User: Which surface of deoxyribose-phosphate aldolase from Corynebacterium does this 78-residue minibinder cover?

Target: MKIYRTFLSDGVAVVDLAEENICVLPNRVEIANGDIATFAGFPTGQHHVLVKAAEARLAVEQGARLVIAVPASLGEHELLTEVVTLRQAVAHPATLAVALDTCTLDDDAIAAAAKVICTGGADAVCSGVYESRAAAHIALDGILPIIAIGPTPDHAVGADIWLATS

Starting binder: GLQDFFIDFLLENAPGNPELKYFNAELFEFMQEIEESLDDEEQVEALEEYYEDNKDDYSEKVKSIFKKFIEDYKDYIQ

Structure prediction before any mutation:
Amino acid sequence: MKIYRTFLSDGVAVVDLAEENICVLPNRVEIANGDIATFAGFPTGQHHVLVKAAEARLAVEQGARLVIAVPASLGEHELLTEVVTLRQAVAHPATLAVALDTCTLDDDAIAAAAKVICTGGADAVCSGVYESRAAAHIALDGILPIIAIGPTPDHAVGADIWLATS
Amino acid sequence: GLQDFFIDFLLENAPGNPELKYFNAELFEFMQEIEESLDDEEQVEALEEYYEDNKDDYSEKVKSIFKKFIEDYKDYIQ
């Protein structure tokens, strides 16, 4: 399992960390070092897709290798449109992931959304912050690699990537 | 429009295929350009030219999907 040290608060100084894997908000990608993950549209996803695409593209240009996009909607047409658009913004070899607030979704909704995300060309799905492993495991298993976010290893059980928040 | 029709096409016809993810993104961007500048019949001509210009780089799966899309779009704009 790949582990990122994750900073989601503007109040935390991102010093010159000699970390191999770091996740920061987009405004700090330029000053981070190592294997950098970031977000586009964090936290709500309630932004125009072209604004999220520009955020993602700039992050990749600044050295991010993983971009986790937050969608505005889970409607199939809107979600697929966003993922296809973001795939172009997050050009190879950078990795595109899409976040799902899995804590608020039943298993069928999670699986349906993950399949649309896969069709749009994403490389991974990110489960909700502090997600219950059981819900994410059942619904996401076998569709795409899983990114988990949380303060303890319990959030990362069965994930391929852990964004460690503490 | 053309981009919206392509999204509906993908929802109906495209199971996940890793080879298609970059193709779909590139084609979607091209469609944005021609949808803004061309009428429906000119869009079909531009898609056919794009296919012919790039087909030697395509796998058989990509060729099959692209041809099907063009035919479905031609039927749609009738």
């Amino acid at each position: 399992m790949k582990i990122y040290r994750t900073f989601l608060s503007d109040g935390v100084a991102v010093v010159d960390l000699a970390e191999e894997n770091i996740c920061v908000l987009p405004n700090r990608v330029e000053i981070a070092n190592g294997d950098i993950a970031t977000f586009a549209g964090f936290p709500t996803g309630q932004h125009h897709v072209l604004v999220k695409a520009a955020e993602a593209r700039l992050a990749v240009e600044q050295g991010a290798r993983l971009v986790i996009a937050v969608p505005a909607s889970l409607g199939e047409h809107e979600l697929l449109t966003e993922v296809v658009t973001l795939r172009q913004a997050v050009a190879h070899p950078a990795t595109l992931a899409v976040a799902l607030d899995t804590c608020t979704l039943d298993d069928d909704a999670i699986a349906a959304a993950a399949k649309v995300i896969c069709t749009g060309g994403a490389d991974a799905v990110c489960s909700g912050v502090y997600e219950s492993r059981a819900a994410a495991h059942i619904a996401l298993d076998g569709i795409l690699p899983i990114i988990a976010i949380g303060p303890t290893p319990d959030h990362a059980v069965g994930a391929d990537i852990w964004l460690a928040t503490s | 429009g053309l981009q919206d029709f392509f999204i509906d096409f993908l929802l109906e016809n495209a199971p996940g295929n890793p080879e298609l993810k970059y193709f779909n993104a590139e084609l979607f961007e091209f469609m944005q350009e021609i949808e803004e500048s061309l009428d429906d019949e000119e869009q079909v001509e531009a898609l056919e030219e794009y296919y012919e210009d790039n087909k030697d780089d395509y796998s058989e799966k990509v060729k099959s999907i692209f041809k099907k899309f063009i035919e479905d779009y031609k039927d749609y704009i009738q």

Expert: It covers a target helix bearing H77, L80, V84, R87 and Q88, plus loops around H92 and G121, using its first two helices and the loop between them. All structures and outcomes here are computed, not measured. Each trial is compared with the parent, the best design so far.

User: Following I7E+K21Y, how does the binder compare with the parent?

Expert: It is predicted to bind far worse, with no reliable pose. The parent's I7 rests on target H77, L80 and T81, where glutamate would put a charge against a partly greasy patch. Tyrosine also gives up K21's salt bridge to target D123. Either substitution could be responsible.

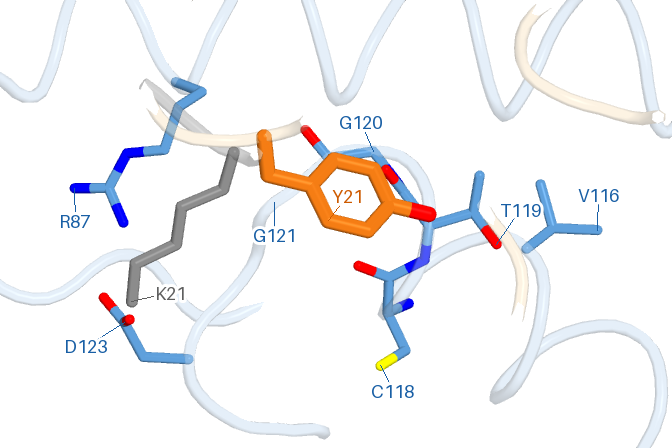
K21Y laid onto the parent's pose near target R87, G121 and D123, with the old side chain gray, the new orange and target residues blue. In every panel, a dashed line is a polar contact in that particular model; the text counts only contacts that most of the models share.

User: Does the E29Q variant lose affinity?

Expert: No, predicted affinity rises greatly, and this becomes the parent. Glutamine in helix 2 still lies against target Q88 but drops glutamate's hydrogen bond to it, while binder Y22 gains one to target H92. Shedding the negative charge may suit this site.

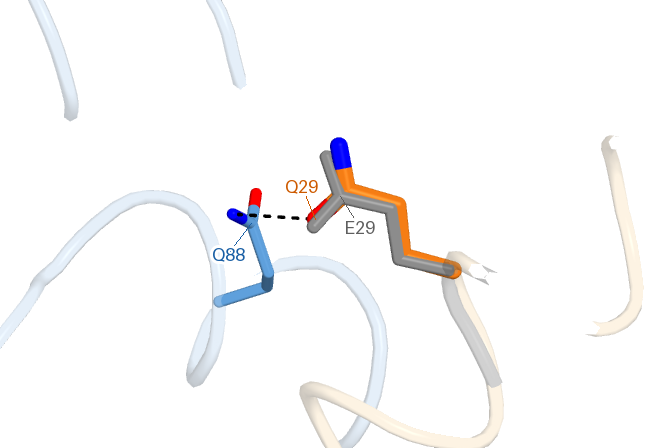
E29Q beside target Q88.

User: Explain what A25K+F28Q+Q29L does to binding.

Expert: It severely impairs predicted binding, leaving no trustworthy pose. In helix 2, small A25 fits against target R87 and Q88, F28 covers V84, and Q29 meets Q88. Lysine could crowd and repel R87, while the other substitutions remove an aromatic ring and a polar amide. Their effects are not separated here.

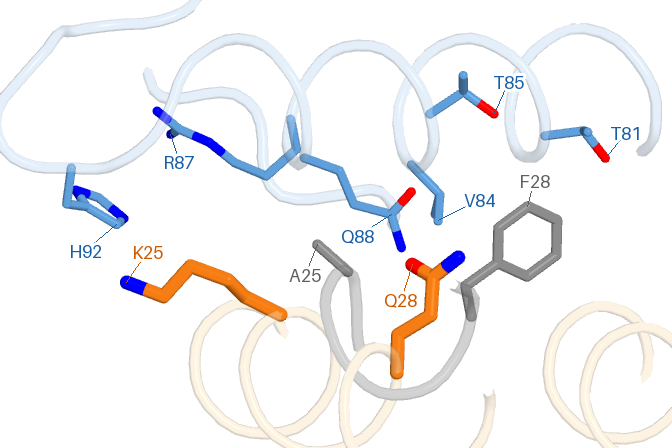
A25K and F28Q near target V84, R87 and Q88.

User: How does D4R+N24D+A25E affect recognition of the target?

Expert: Modelled recognition suffers badly, and the binder's placement becomes uncertain. The parent's D4, in helix 1, leans on target H77 and makes a backbone hydrogen bond with it, while N24 grazes target V84 and T119. Reversing one charge and adding two near V84 may be too disruptive, even with R87 available to pair with an acid.

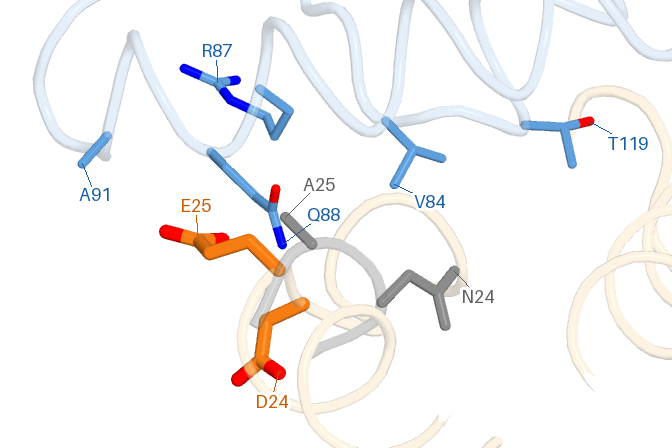
N24D and A25E near target V84, R87, Q88 and T119.

User: With Q3S+P15I, would binding suffer?

Expert: No, it is expected to hold steady, and the parent stays. Position 3 makes no lasting contact either way. In the loop, P15 only brushes target T119, whereas isoleucine reaches K115 and V116, and binder A14 and G16 gain backbone hydrogen bonds. Losing D4's backbone bond to target H77 and A25's contact with Q88 may offset this.

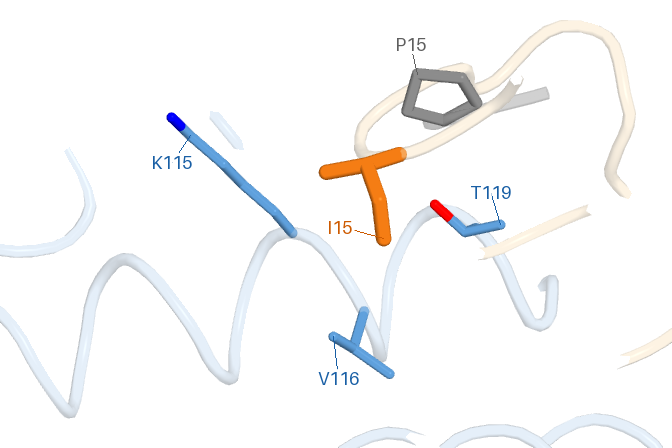
P15I beside target K115, V116 and T119.

User: How does P18K compare with the parent?

Expert: It is predicted to bind far worse, without a dependable pose. This loop proline has no stable contact with the target, so contacts do not explain the drop. Its rigid ring may help shape this version of the loop.

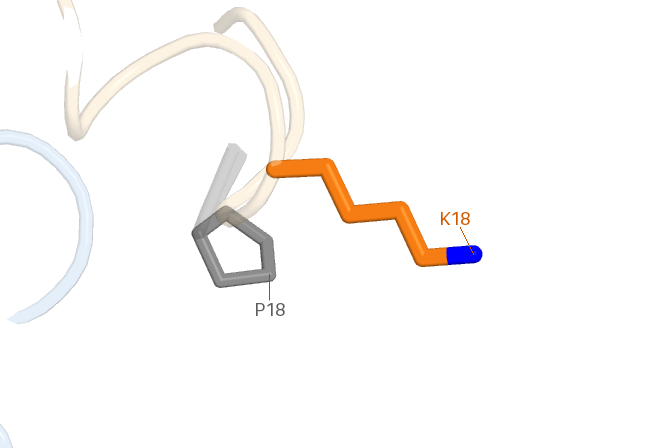
P18K laid onto the parent's pose, with no target residue close enough to draw.

User: Does A14I+K21R cost affinity?

Expert: Yes, predicted affinity falls steeply, and no convincing pose emerges. The loop's A14 just reaches target T119, where a branched side chain may not fit. Arginine keeps the charge that pairs K21 with target D123, but brings a larger positive group near R87. Neither substitution is isolated.

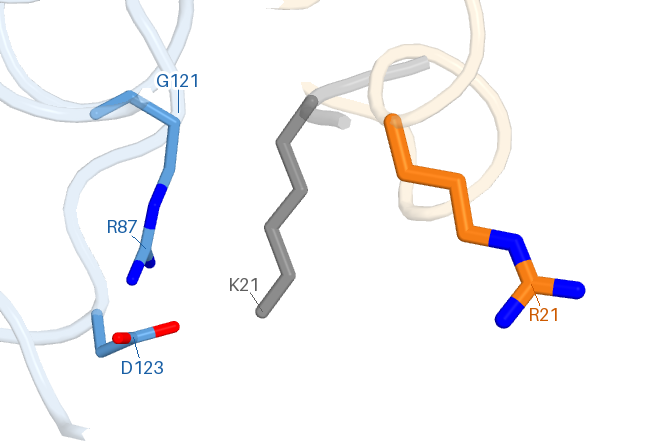
K21R laid onto the parent's pose near target R87, G121 and D123.

User: Explain the effect of S37V on binding.

Expert: It greatly impairs predicted binding. Neither side chain at this helix 2 position holds a target contact, and binder L10 even gains one with target L80, so the contacts offer no explanation. Valine's poor fit to helices is one possibility.

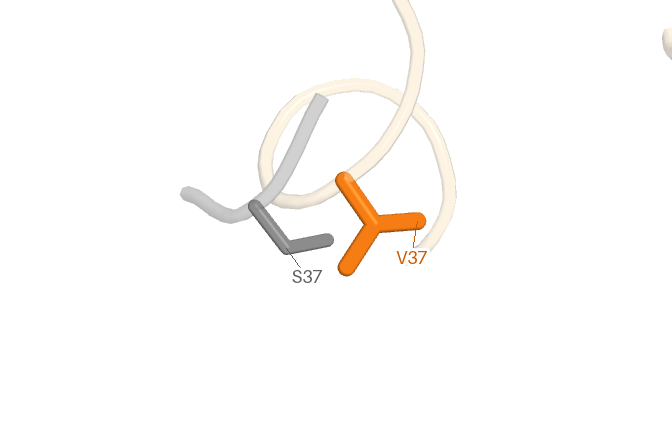
S37V, with no target residue near enough to show.

User: What does P18K+E26D do to recognition?

Expert: Modelled recognition suffers, so the parent stays. K18 now lies against target C118 and hydrogen-bonds to the I143 backbone, while position 26 in helix 2 stays off the target. Binder D4 and D8 form hydrogen bonds to target H77, though D4's backbone bond goes. These added contacts do not account for the decline.

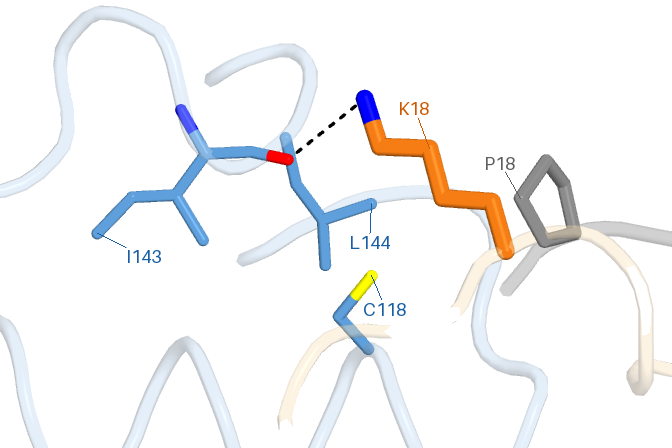
P18K near target C118, I143 and L144.

User: Would binding suffer with D4Y+Y22W?

Expert: Yes, predicted binding suffers heavily, with no credible pose. The parent's Y22, in helix 2, lies against target R87 and H92 and hydrogen-bonds to H92. Tryptophan is bulkier and lacks the hydroxyl, while tyrosine at 4 replaces a small acid beside target H77. Either could spoil the fit.

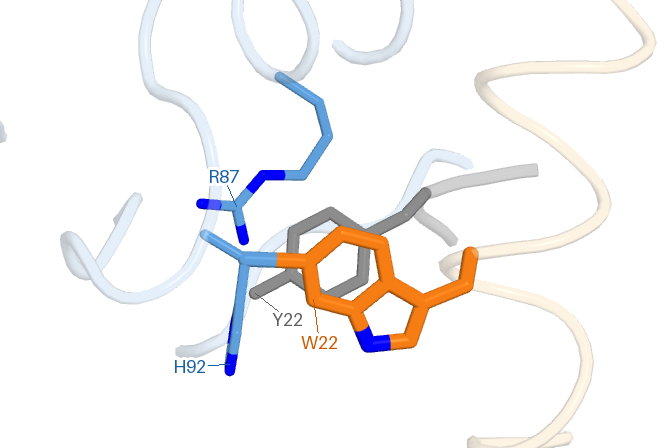
Y22W beside target R87 and H92.

User: Following N24A+Q29R, how does the binder compare?

Expert: It is predicted to bind better and becomes the parent. A24 skims target V84 and T119 as asparagine does, and R29 keeps the Q88 contact. The gains lie elsewhere: binder L10 meets target L80, L11 reaches V116, and A14's backbone bonds to T119. Binder K21 also moves clear of target R87's like charge, though A25 loses its packing against Q88. The pair may seat the binder better, but neither earns the credit alone.

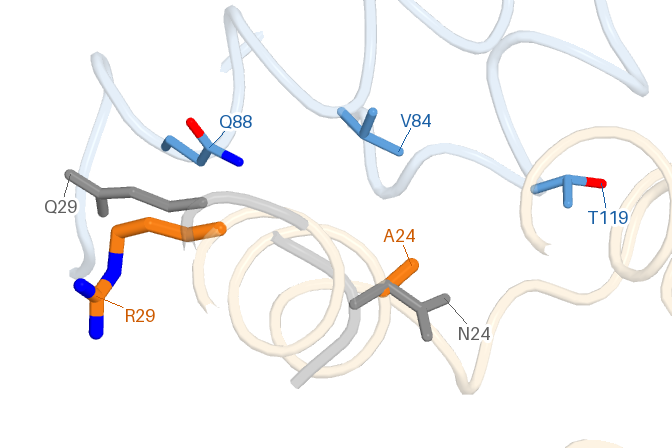
N24A and Q29R near target V84, Q88 and T119.

User: Does P15I+R29Q+K61I lose affinity?

Expert: Yes, predicted affinity is lost. I15 again reaches target K115 and V116, Q29 still meets Q88, and position 61 in helix 4 stays out of the interface. Giving up arginine or putting a hydrophobic residue at 61 might be costly, but the contacts do not say.

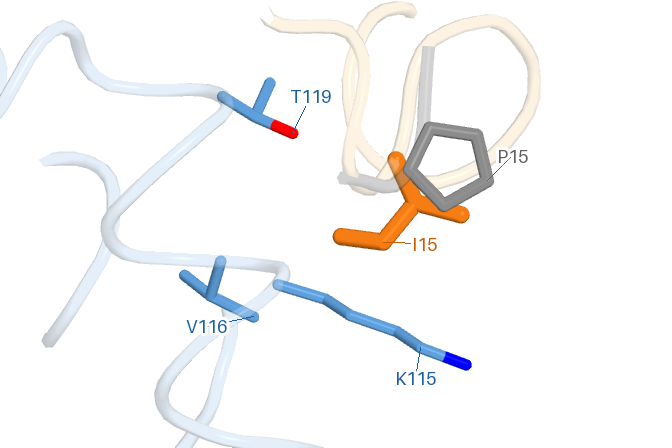
P15I next to target K115, V116 and T119.

User: Explain what P15I+P18K+E26D does to binding.

Expert: It enhances predicted binding, and all three substitutions carry forward. I15 lays its hydrocarbon against target K115 and V116. Where this parent's P18 touches target C118, lysine spans C118 and I143 and hydrogen-bonds to the G142 backbone. D26 remains off the target, binder L20 gains T119, and K21 loosens from G121. P18K+E26D fares worse on an earlier parent, so its value apparently depends on I15, the A24 and R29 background, or both.

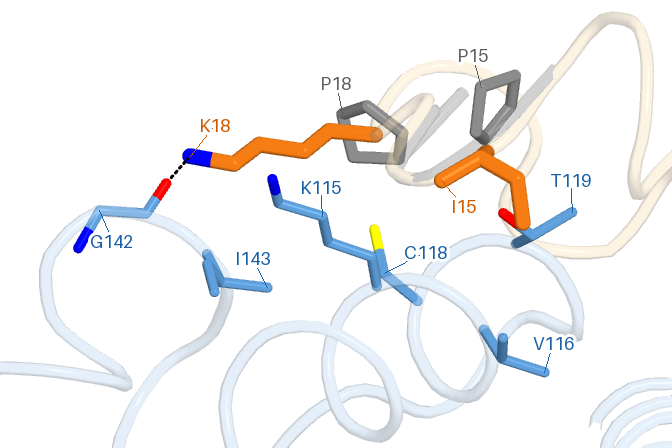
P15I and P18K near target K115, V116, C118, G142 and I143.

User: How is recognition affected by K21D+Y22K?

Expert: Modelled recognition suffers greatly. The parent's K21 only skirts target G121; aspartate gains a hydrogen bond to H92 but sits near the like charge of D123. K22 still touches target H92, yet loses tyrosine's hydrogen bond and its contact with R87. Both repulsion and the missing ring plausibly contribute.

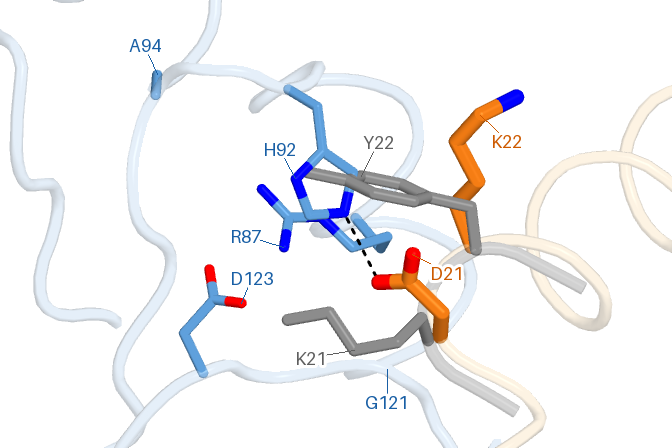
K21D and Y22K near target R87, H92 and D123.

User: If A14Q+Y22K is made, does binding suffer?

Expert: Yes, predicted binding drops sharply, with no well-defined pose. A14 bonds to target T119 through its backbone, an approach that a longer side chain might obstruct. Lysine again replaces the ring beside target R87 with a like charge. Y22K is common to two large losses, which suggests a role without proving it.

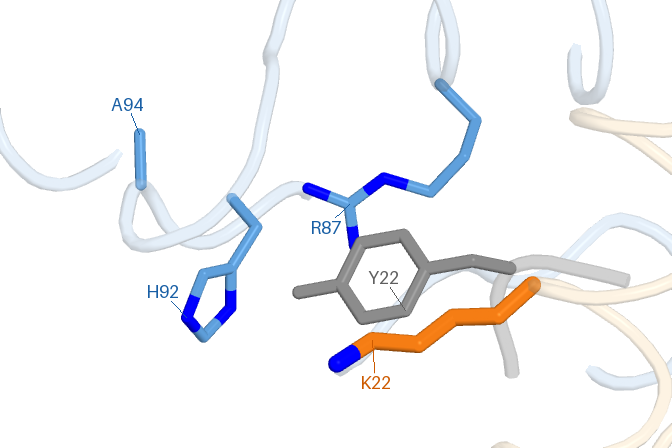
Y22K laid onto the parent's pose near target R87, H92 and A94.

User: How does I15G+D26E compare with the parent?

Expert: It is predicted to bind far worse, although binder K18 gains a hydrogen bond to the target's I143 backbone. Glycine gives up isoleucine's packing against target K115 and V116, merely brushing K115 and T119, and probably loosens the loop. Position 26 makes no lasting contact, so I15G is the likelier cause, though it is not isolated.

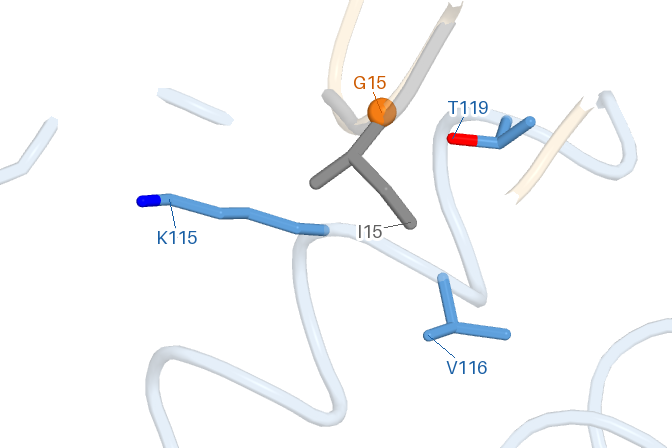
I15G beside target K115, V116 and T119.

User: Does the A24V+A25S variant lose affinity?

Expert: Yes, predicted affinity declines. V24 makes fuller contact with target V84, but S25 loses alanine's contact there while keeping R87 and the backbone bond to Q88. Binder D4 also stops leaning on target H77. Extra bulk or polarity here may shift helix 2, and both new residues favor helices less than alanine.

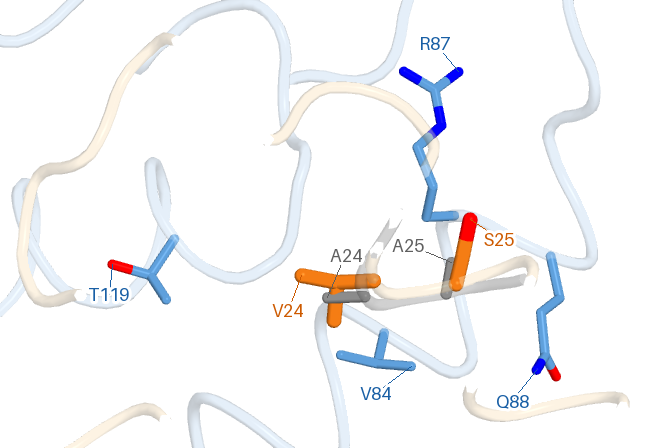
A24V and A25S near target V84, R87, Q88 and T119.

User: Explain what F28Q does to binding.

Expert: It severely impairs predicted binding, and no reliable pose remains. F28 covers target V84 with a hydrophobic ring that a polar amide apparently cannot replace. This substitution alone might also explain the earlier loss with A25K+F28Q+Q29L.

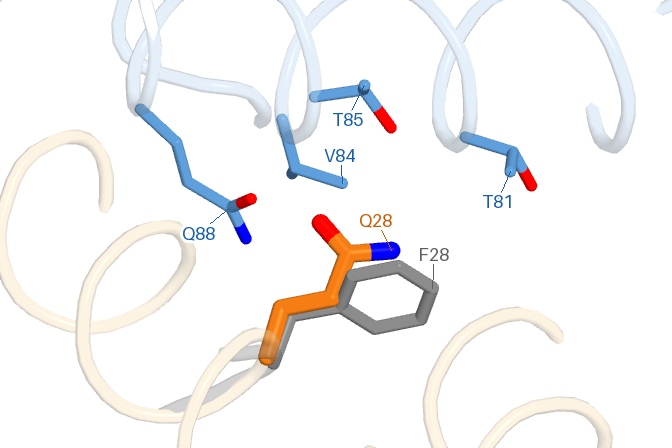
F28Q laid onto the parent's pose near target T81, V84, T85 and Q88.

User: Which design is best overall?

Expert: The one carrying P15I+P18K+N24A+E26D+E29R. It is predicted to bind far better than the start, with a confidently modelled interface.

Its sequence: GLQDFFIDFLLENAIGNKELKYFAADLFRFMQEIEESLDDEEQVEALEEYYEDNKDDYSEKVKSIFKKFIEDYKDYIQ

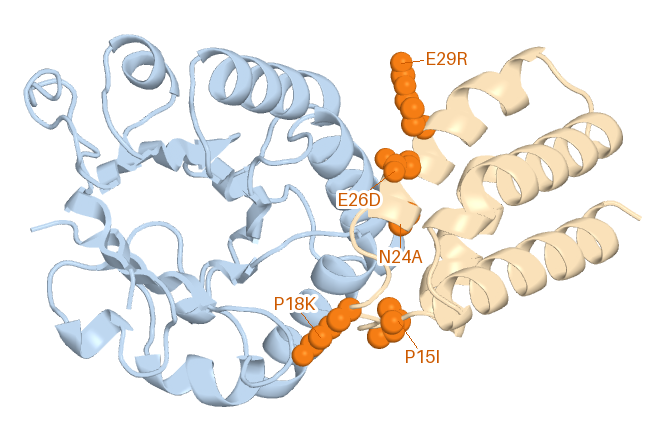
The final complex, with the target pale blue, the binder pale orange and side chains that differ from the start as orange spheres.

User: What does this target want from a binder?

Expert: The predictions favor a hydrophobic core: binder I7, L10 and L11 over target L80, and especially F28 over V84, with small alanines at 24 and 25. Around it, they favor binder D4 and D8 hydrogen-bonding to target H77, tyrosine at 22 against R87 and H92, and arginine or glutamine at 29 beside Q88 in preference to glutamate.

In the loop, they favor binder A14 and G16 making backbone bonds to target T119 and K115, and isoleucine at 15 against K115 and V116. Lysine at 18, reaching target C118, G142 and I143, is favored only alongside the other retained substitutions.

The clearest things to avoid are glutamine at 28, P18K on its own and valine at 37, even though that position lies off the interface. Combined substitutions also caution against charge at 7 or 25, bulk at 14, glycine at 15, and replacing K21 or Y22.